# Nanobody designs against a bacterial mitomycin resistance protein

Target, mitomycin resistance protein: MPVAKPESRRLQDLVSVGPAIEAAFHELGIFEVKALIGQDADRLFKRLCQQRRERIDICCRDVFAAAIAQAEDPELPEEARQWWWWSRRRKANQA

Starting nanobody, numbered sequentially along its chain, as is the target: QVQLQESGGGLVQPGGSLRLSCAASGTDFRYNAMGWYRQAPGKERELVASITYSDFIFYAESVEGRFTISRDNVKNTLYLQMNSLKPEDTAMYYCRDREYRSWGQGTQVTVSS

A model of the two together, with the target as the first chain:
């Protein structure tokens, strides 16, 4: 019987996700890759800024976007795993 | 059992349009990353477009601006709207459920005068 493959990746197995980003996810209550499915990068970023009560570099949001896409697509093209690809996408959508 | 059935292929003149459909059964399709791929004779199968659970869409450079991927989660159907077709788009087009790693059987698109 075909079944979905169990998630075997840890958070830091995602491209662009290092220890600092893993810590940020943990602060947001996200401890495993499948918990990223359906999340919104902008909302997570805003929640993190509010919880830490500080301004955080916007590239953190771009890393969140890359991580969410990787969680949702096990075959995500390599270029979309890179946080700077998402940075360019964000800037292209700004008025 | 995940089953994917493509349809909508055919013969079309350059500049024409086609809309491909992929009907999915045996899965809750809306949660899966889905993709359209194509394979021309003598070439490797390549990703054309993909869509994720959160509706993130990726297009191959060769089709961006001409093709549109979409889905209907009620009908469990994935679409590929292909406009401004070129002879280079001639290929067998395949639907893939990237979570279950399943392929459809393909639908032929032929662009020629």
């Amino acid at each position: 019987m075909p079944v979905a493959k169990p998630e075997s990746r840890r958070l830091q197995d995602l491209v662009s996700v290092g220890p600092a980003i893993e810590a940020a996810f943990h602060e947001l209550g996200i401890f495993e890759v499948k918990a990223l499915i359906g999340q919104d990068a902008d909302r997570l970023f805003k929640r993190l800024c509010q919880q830490r009560r500080e301004r955080i570099d916007i590239c953190c949001r771009d890393v969140f976007a890359a991580a969410i896409a990787q969680a949702e697509d096990p075959e995500l093209p390599e270029e979309a795993r890179q946080w700077w690809w998402w940075s360019r996408r964000r800037k292209a959508n700004q008025a | 059992q995940v089953q994917l059935q493509e349809s909508g292929g055919g013969l079309v003149q350059p500049g024409g349009s086609l809309r491909l459909s992929c009907a999915a059964s045996g899965t809750d399709f809306r949660y899966n990353a889905m993709g359209w791929y194509r394979q021309a004779p003598g070439k490797e199968r390549e990703l054309v477009a993909s869509i994720t659970y959160s509706d993130f869409i990726f297009y191959a450079e060769s089709v961006e601006g001409r093709f549109t991927i979409s889905r209907d989660n009620v009908k469990n159907t994935l679409y590929l709207q292909m406009n401004s077709l070129k002879p280079e788009d001639t290929a067998m087009y395949y639907c893939r459920d990237r979570e279950y790693r399943s392929w459809g059987q393909g639908t032929q698109v032929t662009v020629s005068s």

Every structure and outcome here is a computed view of the interface, not a laboratory result.

## 1. Ala33→Leu

Ala33→Leu, within the binding region of the nanobody, is predicted to strongly disfavor binding relative to the starting design. Ala33, in CDR1, rests its methyl group against Asp73 in a loop of the target. With leucine there, the model cannot settle on a placement for the binder. A likely reading is that the gap is too tight for a branched side chain, which would also crowd a carboxylate with hydrocarbon. The starting design remains the incumbent.

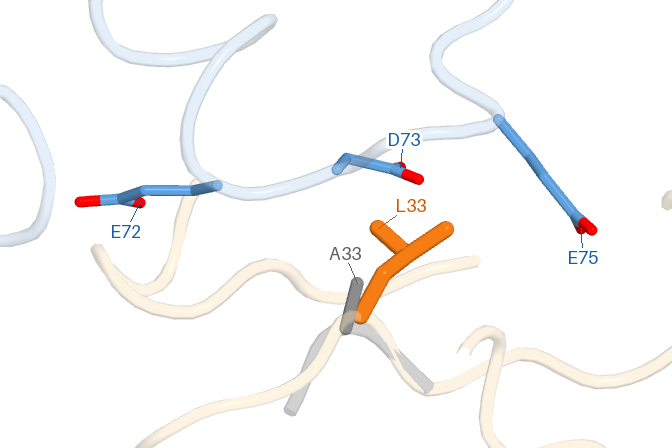
Ala33→Leu laid onto the earlier design's pose, with the old side chain in gray, the new one in orange and target residues Glu72, Asp73 and Glu75 in blue. Throughout, dashed lines are the polar contacts of just the one model drawn; the text follows the consensus of the predictions, so the two can differ.

## 2. Arg98→Tyr

Due to Arg98→Tyr, the predicted interaction is severely undermined. Arg98, in CDR3, lies against the target's Asp73 and Glu75, forms salt bridges with both and hydrogen bonds to the backbone of Glu75. The tyrosine design yields no trustworthy complex. Tyrosine can donate a hydrogen bond, but it has neither a positive charge nor a flexible chain, and this acidic loop probably calls for both. Arg98 stays.

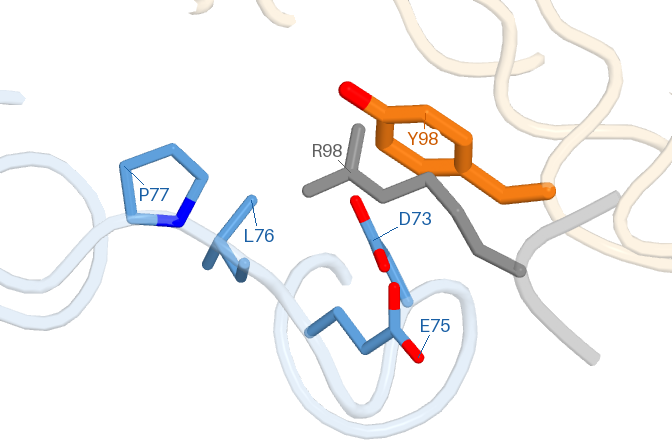
Arg98→Tyr beside target residues Asp73, Glu75, Leu76 and Pro77.

## 3. Glu99→Asp and Arg101→Asn

Glu99→Asp together with Arg101→Asn probably impairs binding, ranking below the incumbent in the prediction. Both positions are in CDR3. Glu99 only grazes the target's Ala4, Lys5 and Pro74, while Arg101 lies against the target's Lys5 despite their like charges.

Removing that repulsion might seem helpful, yet the new design has no dependable pose. Lost packing at position 101 could be responsible, as could the shorter acid at 99, and the pair cannot be separated. Neither swap is kept.

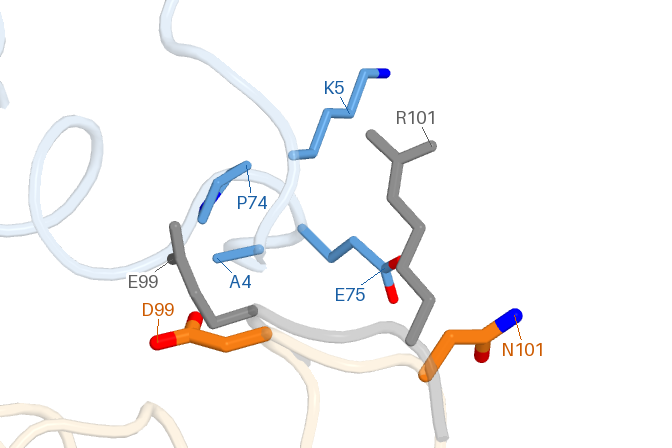
Glu99→Asp and Arg101→Asn with target residues Ala4, Lys5, Pro74 and Glu75.

## 4. Glu99→His and Tyr100→Asn

Set against the incumbent, the combination of Glu99→His and Tyr100→Asn is predicted to outperform it. Where Glu99 made only glancing contacts, His99 settles against the target's Pro74. Its CDR3 neighbor moves the other way: Tyr100 covered the target's Pro2, Val3 and Ala4, whereas Asn100 just brushes the last two.

Histidine offers a flat ring to the proline and removes a negative charge near an acidic loop, which may be worth more than contact with the target's N-terminal tail. Still, the gain belongs to the pair. Both swaps enter the new incumbent.

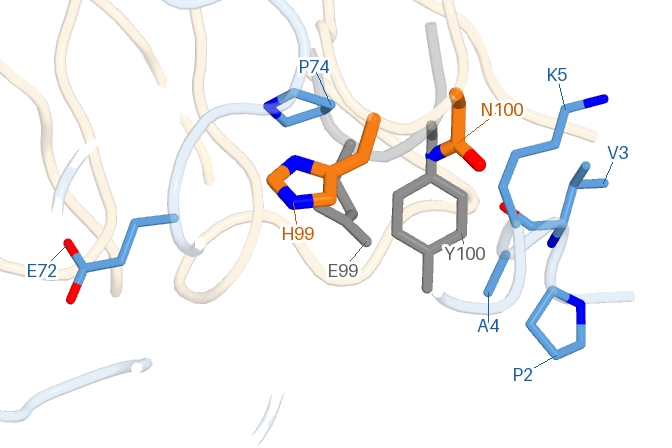
Glu99→His and Tyr100→Asn with target residues Pro2, Val3, Ala4, Lys5, Glu72 and Pro74.

## 5. Thr52→Ser and His99→Glu

Evaluated with Thr52→Ser and His99→Glu, the binder is expected to bind far more weakly than the incumbent. Thr52, in CDR2, hydrogen bonds to the target's Glu72 and touches Asp73, and His99 leans on the target's Pro74. After the swaps, the binder's position is uncertain.

Serine keeps the hydroxyl but loses the methyl group that may help orient it, while glutamate brings back a charge near the acidic loop. Either or both could do the harm. The incumbent stands.

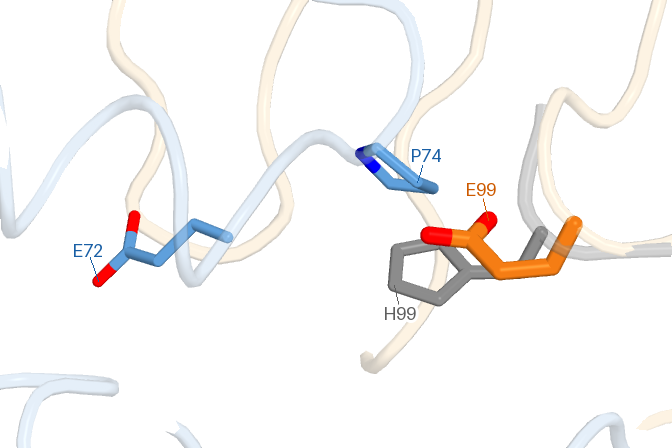
His99→Glu laid onto the earlier design's pose, with target residues Glu72 and Pro74.

## 6. Asn100→Leu

Asn100→Leu, in the binder's CDR3, disfavors binding in the model. Asn100 scarcely reaches the target's Val3 and Ala4. Leu100 instead lies against the target's Arg89 and Asn93, because the nanobody now docks differently.

These contacts therefore belong to another arrangement and are not additions to the existing interface. An exposed hydrophobic side chain may encourage that alternative, though the contacts do not establish why it ranks lower. Asn100 is retained.

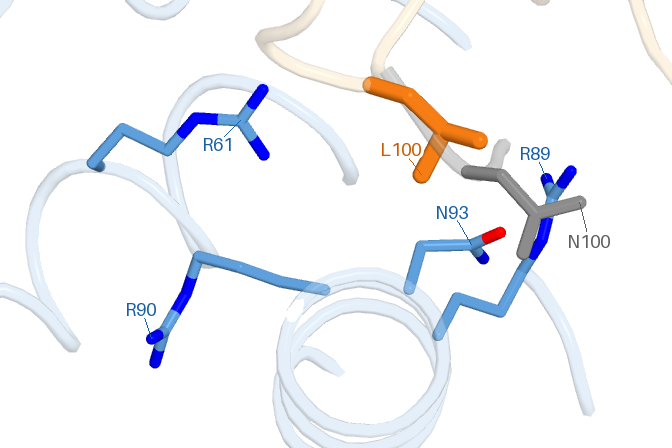
Asn100→Leu with the old binder laid onto the new pose, near target residues Arg61, Arg89, Arg90 and Asn93.

## 7. Phe56→Asp and Asn100→Val

With Phe56→Asp and Asn100→Val, the modelled interaction is badly undermined. Phe56, in CDR2, nestles among the target's Leu76, Ala80, Trp85, Trp86 and Arg89, while Asn100 has only its faint contact with the target's tail. No reliable pose emerges for the double swap.

Aspartate would put a small, charged group in a largely hydrophobic pocket, making it the more obvious suspect. Valine is not tested alone, however, and leucine at that position has already ranked lower. Both swaps are dropped.

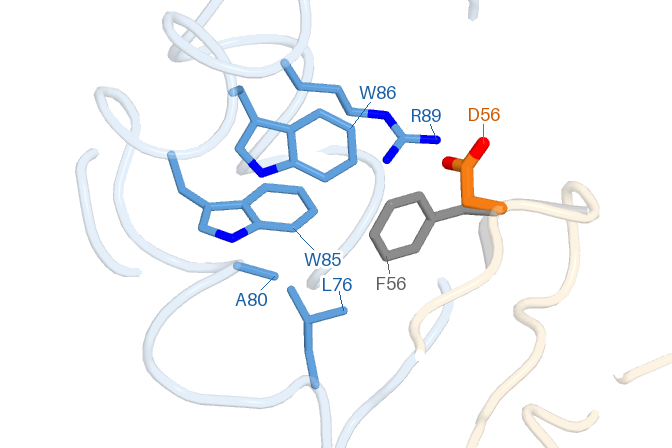
Phe56→Asp laid onto the earlier design's pose, with target residues Leu76, Ala80, Trp85, Trp86 and Arg89.

## 8. Thr52→Leu

Thr52→Leu probably impairs binding, and the predicted loss is large. Leucine cannot reproduce threonine's hydrogen bond to the target's Glu72, and it needs more room beside Asp73. The model finds no convincing way to dock this design. With only one swap involved, the result suggests that this close, polar spot is a poor home for added hydrocarbon. The incumbent is unchanged.

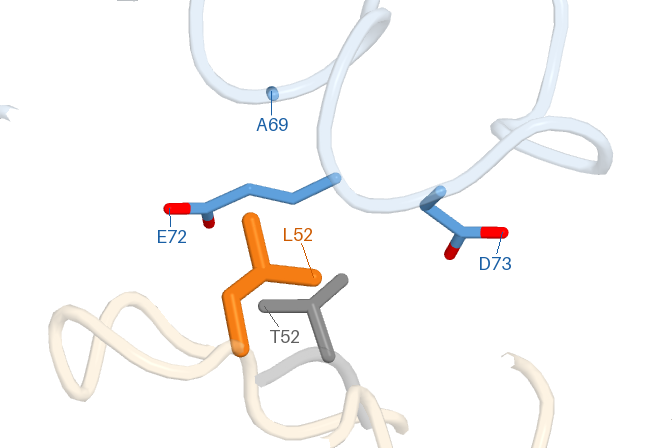
Thr52→Leu beside target residues Ala69, Glu72 and Asp73.

## 9. Phe58→Trp

Against the incumbent, Phe58→Trp comes out ahead in the prediction. Phe58, at the end of CDR2, lies across the target's Pro77, Glu79, Ala80 and Trp85. Trp58 keeps the packing on Pro77 and Trp85, gives up Ala80 and forms a hydrogen bond to Glu79.

The indole plausibly suits this mixed surface because it provides both an aromatic face for the rings and an NH donor for the carboxylate, which phenylalanine lacks. Trp58 is carried forward in the new incumbent.

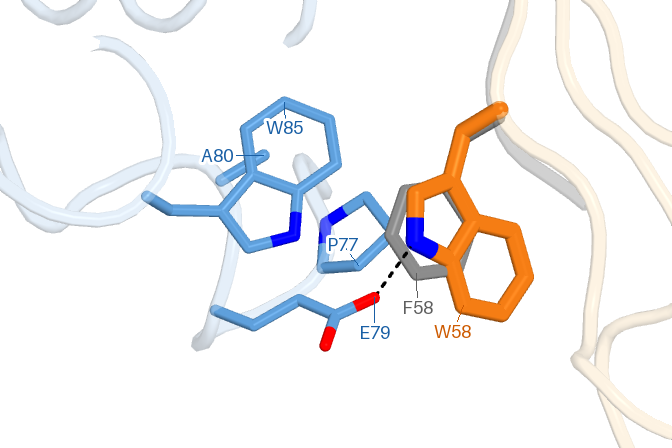
Phe58→Trp with target residues Pro77, Glu79, Ala80 and Trp85.

## 10. Ile57→Phe

Evaluated with Ile57→Phe, the nanobody is predicted to bind much more weakly than the incumbent. Ile57, in CDR2, only skims the target's Arg89, and Phe57 has no consistent target contact. The pose shifts, and the binder's Thr52 gains packing against the target's Glu72.

These small changes do not explain so large a drop. Position 57 sits between the binder's Phe56 and Trp58, so one possibility is that it affects how those rings are presented. Ile57 stays.

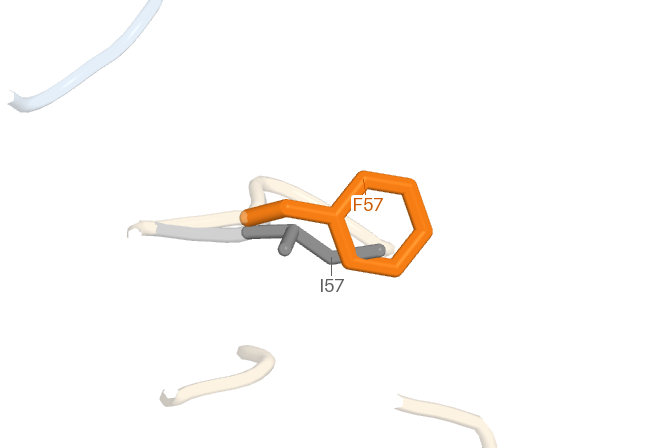
Ile57→Phe with the old binder laid onto the new pose, and no target residue close enough to be drawn.

## 11. Ser54→Arg

Ser54→Arg, within the nanobody's CDR2, is computed to strongly disfavor binding. Ser54 hydrogen bonds to the target's Glu72 through both its backbone and its side chain. The arginine design has no well-defined pose.

A positive charge near glutamate looks attractive, but the existing bonds work at short range, and a long side chain probably cannot preserve their geometry. Charge complementarity alone seems insufficient here. The swap is discarded.

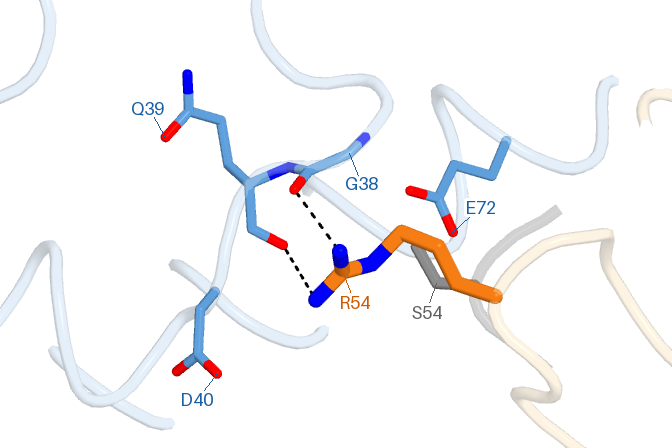
Ser54→Arg with target residues Gly38, Gln39, Asp40 and Glu72.

## 12. Tyr53→Gly

Because of Tyr53→Gly, the predicted interaction is greatly undermined. Tyr53, in CDR2, covers the target's Ile37, Gly38 and Glu72, whereas Gly53 maintains no contact. Next door, the binder's Ser54 loses its backbone hydrogen bond to Glu72. His99 gains a bond to the backbone of that same target residue, evidently without making up the difference.

Glycine removes a broad packing surface and probably also loosens the turn that holds Ser54 in place. Tyr53 is kept.

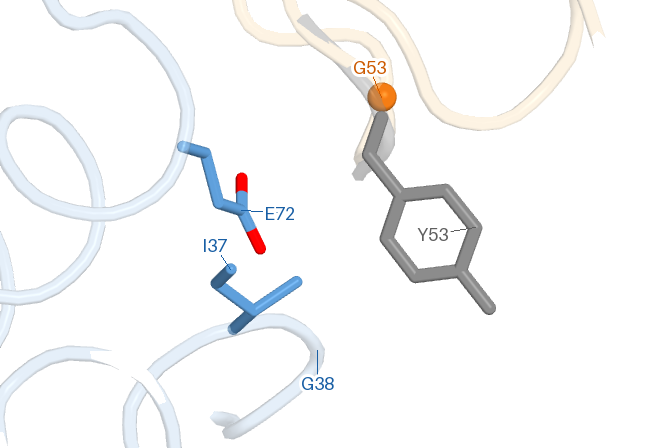
Tyr53→Gly with target residues Ile37, Gly38 and Glu72.

## 13. Phe56→Glu

Phe56→Glu probably impairs binding severely, according to the model. The phenyl ring's contacts with the target's Leu76, Ala80, Trp85, Trp86 and Arg89 give way to a complex that cannot be placed with confidence.

Glutamate could in principle pair with Arg89, but most of the pocket is nonpolar, and burying a carboxylate is costly. This single swap supports the suspicion about aspartate in design 7. The incumbent holds.

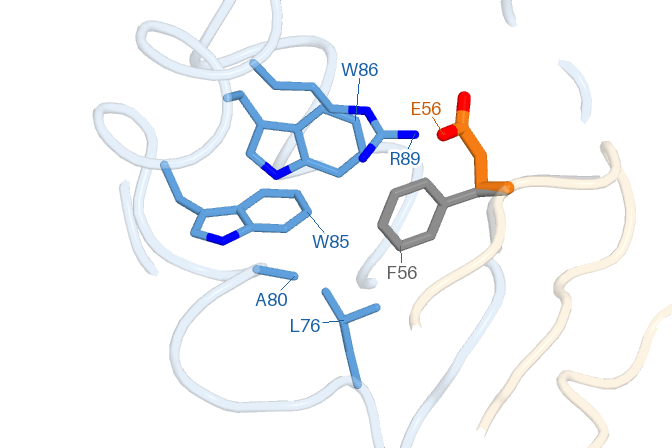
Phe56→Glu laid onto the earlier design's pose, with target residues Leu76, Ala80, Trp85, Trp86 and Arg89.

## 14. Thr52→Tyr

In predicted standing, Thr52→Tyr falls far below the incumbent. Tyr52 trades threonine's hydrogen bond to the target's Glu72 for one to Asp73, and packs against Glu72, Asp73 and Leu76.

The effects spread through the binder. Tyr53 loses its contact with the target's Glu72, Phe56 with Leu76 and His99 with Pro74, although Phe56 picks up the target's Ala69 and Arg98 picks up Asp73. The large ring appears to gain its own contacts by displacing its neighbors. Thr52 remains.

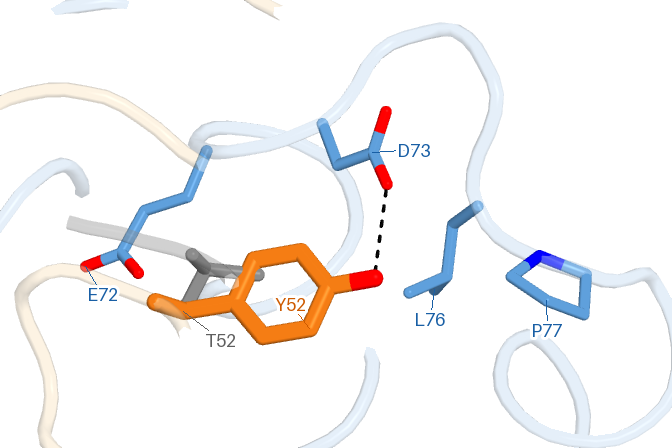
Thr52→Tyr with target residues Glu72, Asp73, Leu76 and Pro77.

## 15. Thr52→Glu and Trp58→Ile

Evaluated with Thr52→Glu and Trp58→Ile, this binder is expected to bind far more weakly than the incumbent. Thr52 donated a hydrogen bond to the target's Glu72, and Trp58 bonded to the target's Glu79 while lying on Pro77 and Trp85. The model offers no credible pose once both are replaced.

Glutamate would confront Glu72 with a like charge, and isoleucine has neither the indole's breadth nor its donor. Their shares of the loss are unknown, and neither is adopted.

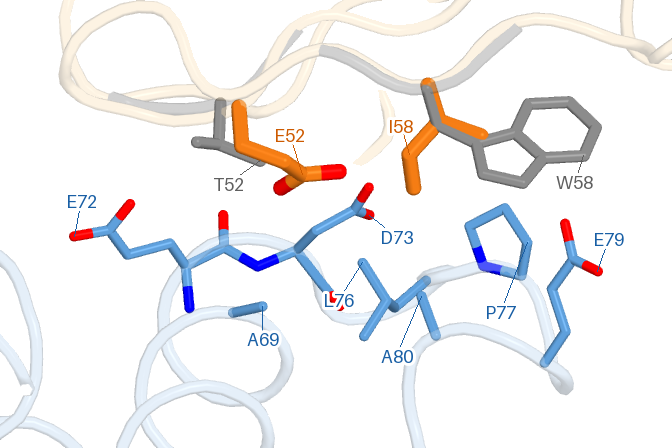
Trp58→Ile and Thr52→Glu laid onto the earlier design's pose, with target residues Ala69, Glu72, Asp73, Leu76, Pro77, Glu79 and Ala80.

## 16. Phe56→Tyr and His99→Lys

Phe56→Tyr and His99→Lys, both in the nanobody's binding loops, are predicted to disfavor binding heavily. Of the target residues around Phe56, Tyr56 keeps only Trp86. It now meets the target's Ala65, Ile68 and Ala69 and hydrogen bonds to the backbone of Ala41. Lys99 leaves the target's Pro74 and only grazes Ala4.

Elsewhere, the binder's Glu64 forms a salt bridge with the target's Arg89, and Thr52 packs against Glu72. The added hydroxyl may draw the ring out of its pocket, but the lost histidine contact could matter too. The incumbent is retained.

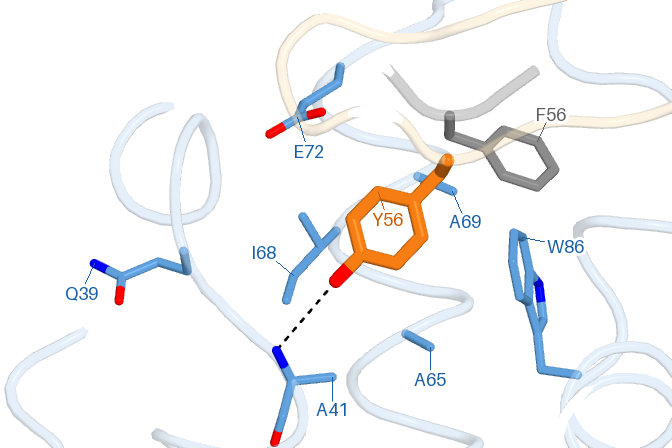
Phe56→Tyr with target residues Gln39, Ala41, Ala65, Ile68, Ala69, Glu72 and Trp86.

## 17. Thr52→Ile

Owing to Thr52→Ile, the computed interaction is sharply undermined. Ile52 packs against the target's Ala69, Glu72 and Asp73 but cannot hydrogen bond to Glu72, and the binder's Phe56 loses touch with the target's Leu76 and Ala80.

Isoleucine shares threonine's branching, so that feature alone is not enough. Taken with leucine and tyrosine, this suggests that position 52 needs compactness as well as a hydroxyl. The swap is not kept.

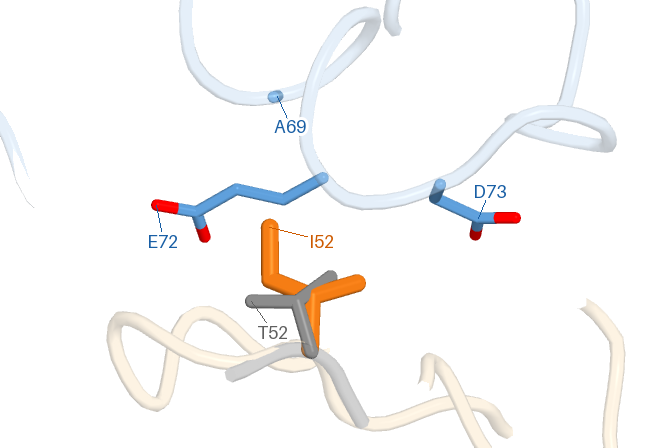
Thr52→Ile beside target residues Ala69, Glu72 and Asp73.

## 18. Arg98→Lys

Arg98→Lys probably improves binding, ranking above the incumbent in the prediction. In the incumbent, Arg98 forms a salt bridge with the target's Asp73, packs on Glu75 and hydrogen bonds to its backbone. Lys98 gives up that backbone bond but keeps the salt bridge and lies against both residues. The binder's His99 also gains a hydrogen bond to the backbone of the target's Glu72.

Unlike tyrosine, lysine preserves the charge, and its slimmer tip may let CDR3 sit more snugly. Lys98 is carried forward.

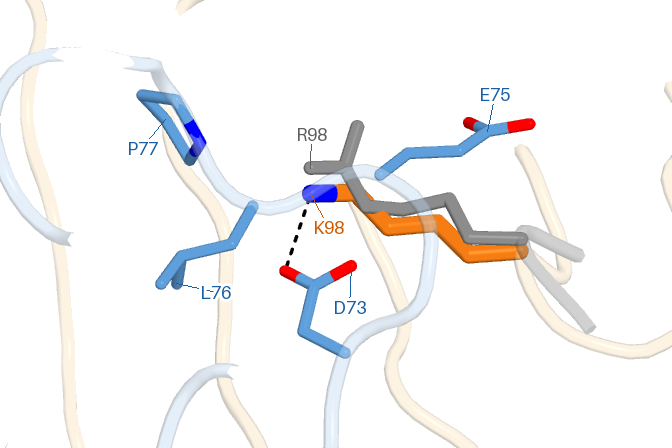
Arg98→Lys with target residues Asp73, Glu75, Leu76 and Pro77.

## The best design and what the target wants

The best design combines Phe58→Trp, Arg98→Lys, Glu99→His and Tyr100→Asn. It is predicted to be far better than the starting nanobody, with a confidently modelled interface.

Its sequence: QVQLQESGGGLVQPGGSLRLSCAASGTDFRYNAMGWYRQAPGKERELVASITYSDFIWYAESVEGRFTISRDNVKNTLYLQMNSLKPEDTAMYYCRDKHNRSWGQGTQVTVSS

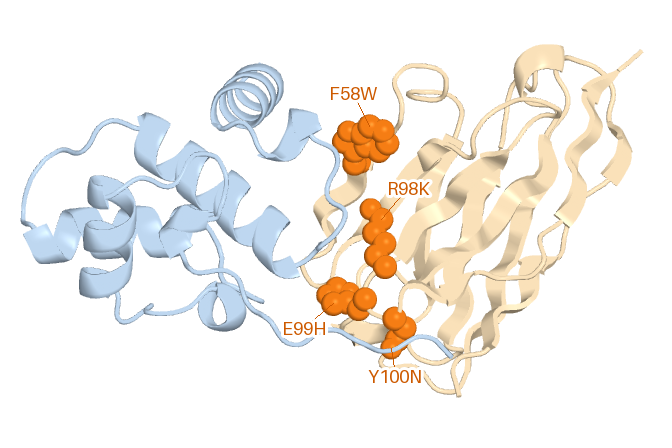
The whole final complex, with the target in pale blue, the binder in pale orange and the side chains that differ from the start as orange spheres.

Around the target's acidic stretch from Glu72 to Glu75, the predictions favor compact donors and well-placed positive charge. The binder's Thr52 and Ser54 hydrogen bond to Glu72, Lys98 pairs with Asp73, and a small Ala33 fits beside that aspartate. His99, introduced together with a polar Asn100, packs on the target's Pro74. The binder's Arg96 and framework Tyr37 engage Glu75, and its Leu47 touches Pro77, though none of these three was varied.

On the neighboring surfaces, the predictions favor aromatic rings: the binder's Tyr53 over the target's Ile37 and Gly38, Phe56 in the pocket lined by Leu76, Ala80, Trp85 and Trp86, and Trp58 across Pro77 and Trp85 with a bond to Glu79.

They argue against added bulk at binder positions 33, 52 and 54, an acid at 56, removing the ring at 53 and replacing the charge at 98 with tyrosine. Even the peripheral positions 57 and 100 deserve care, since phenylalanine at the first and leucine at the second each change the modelled pose and rank lower.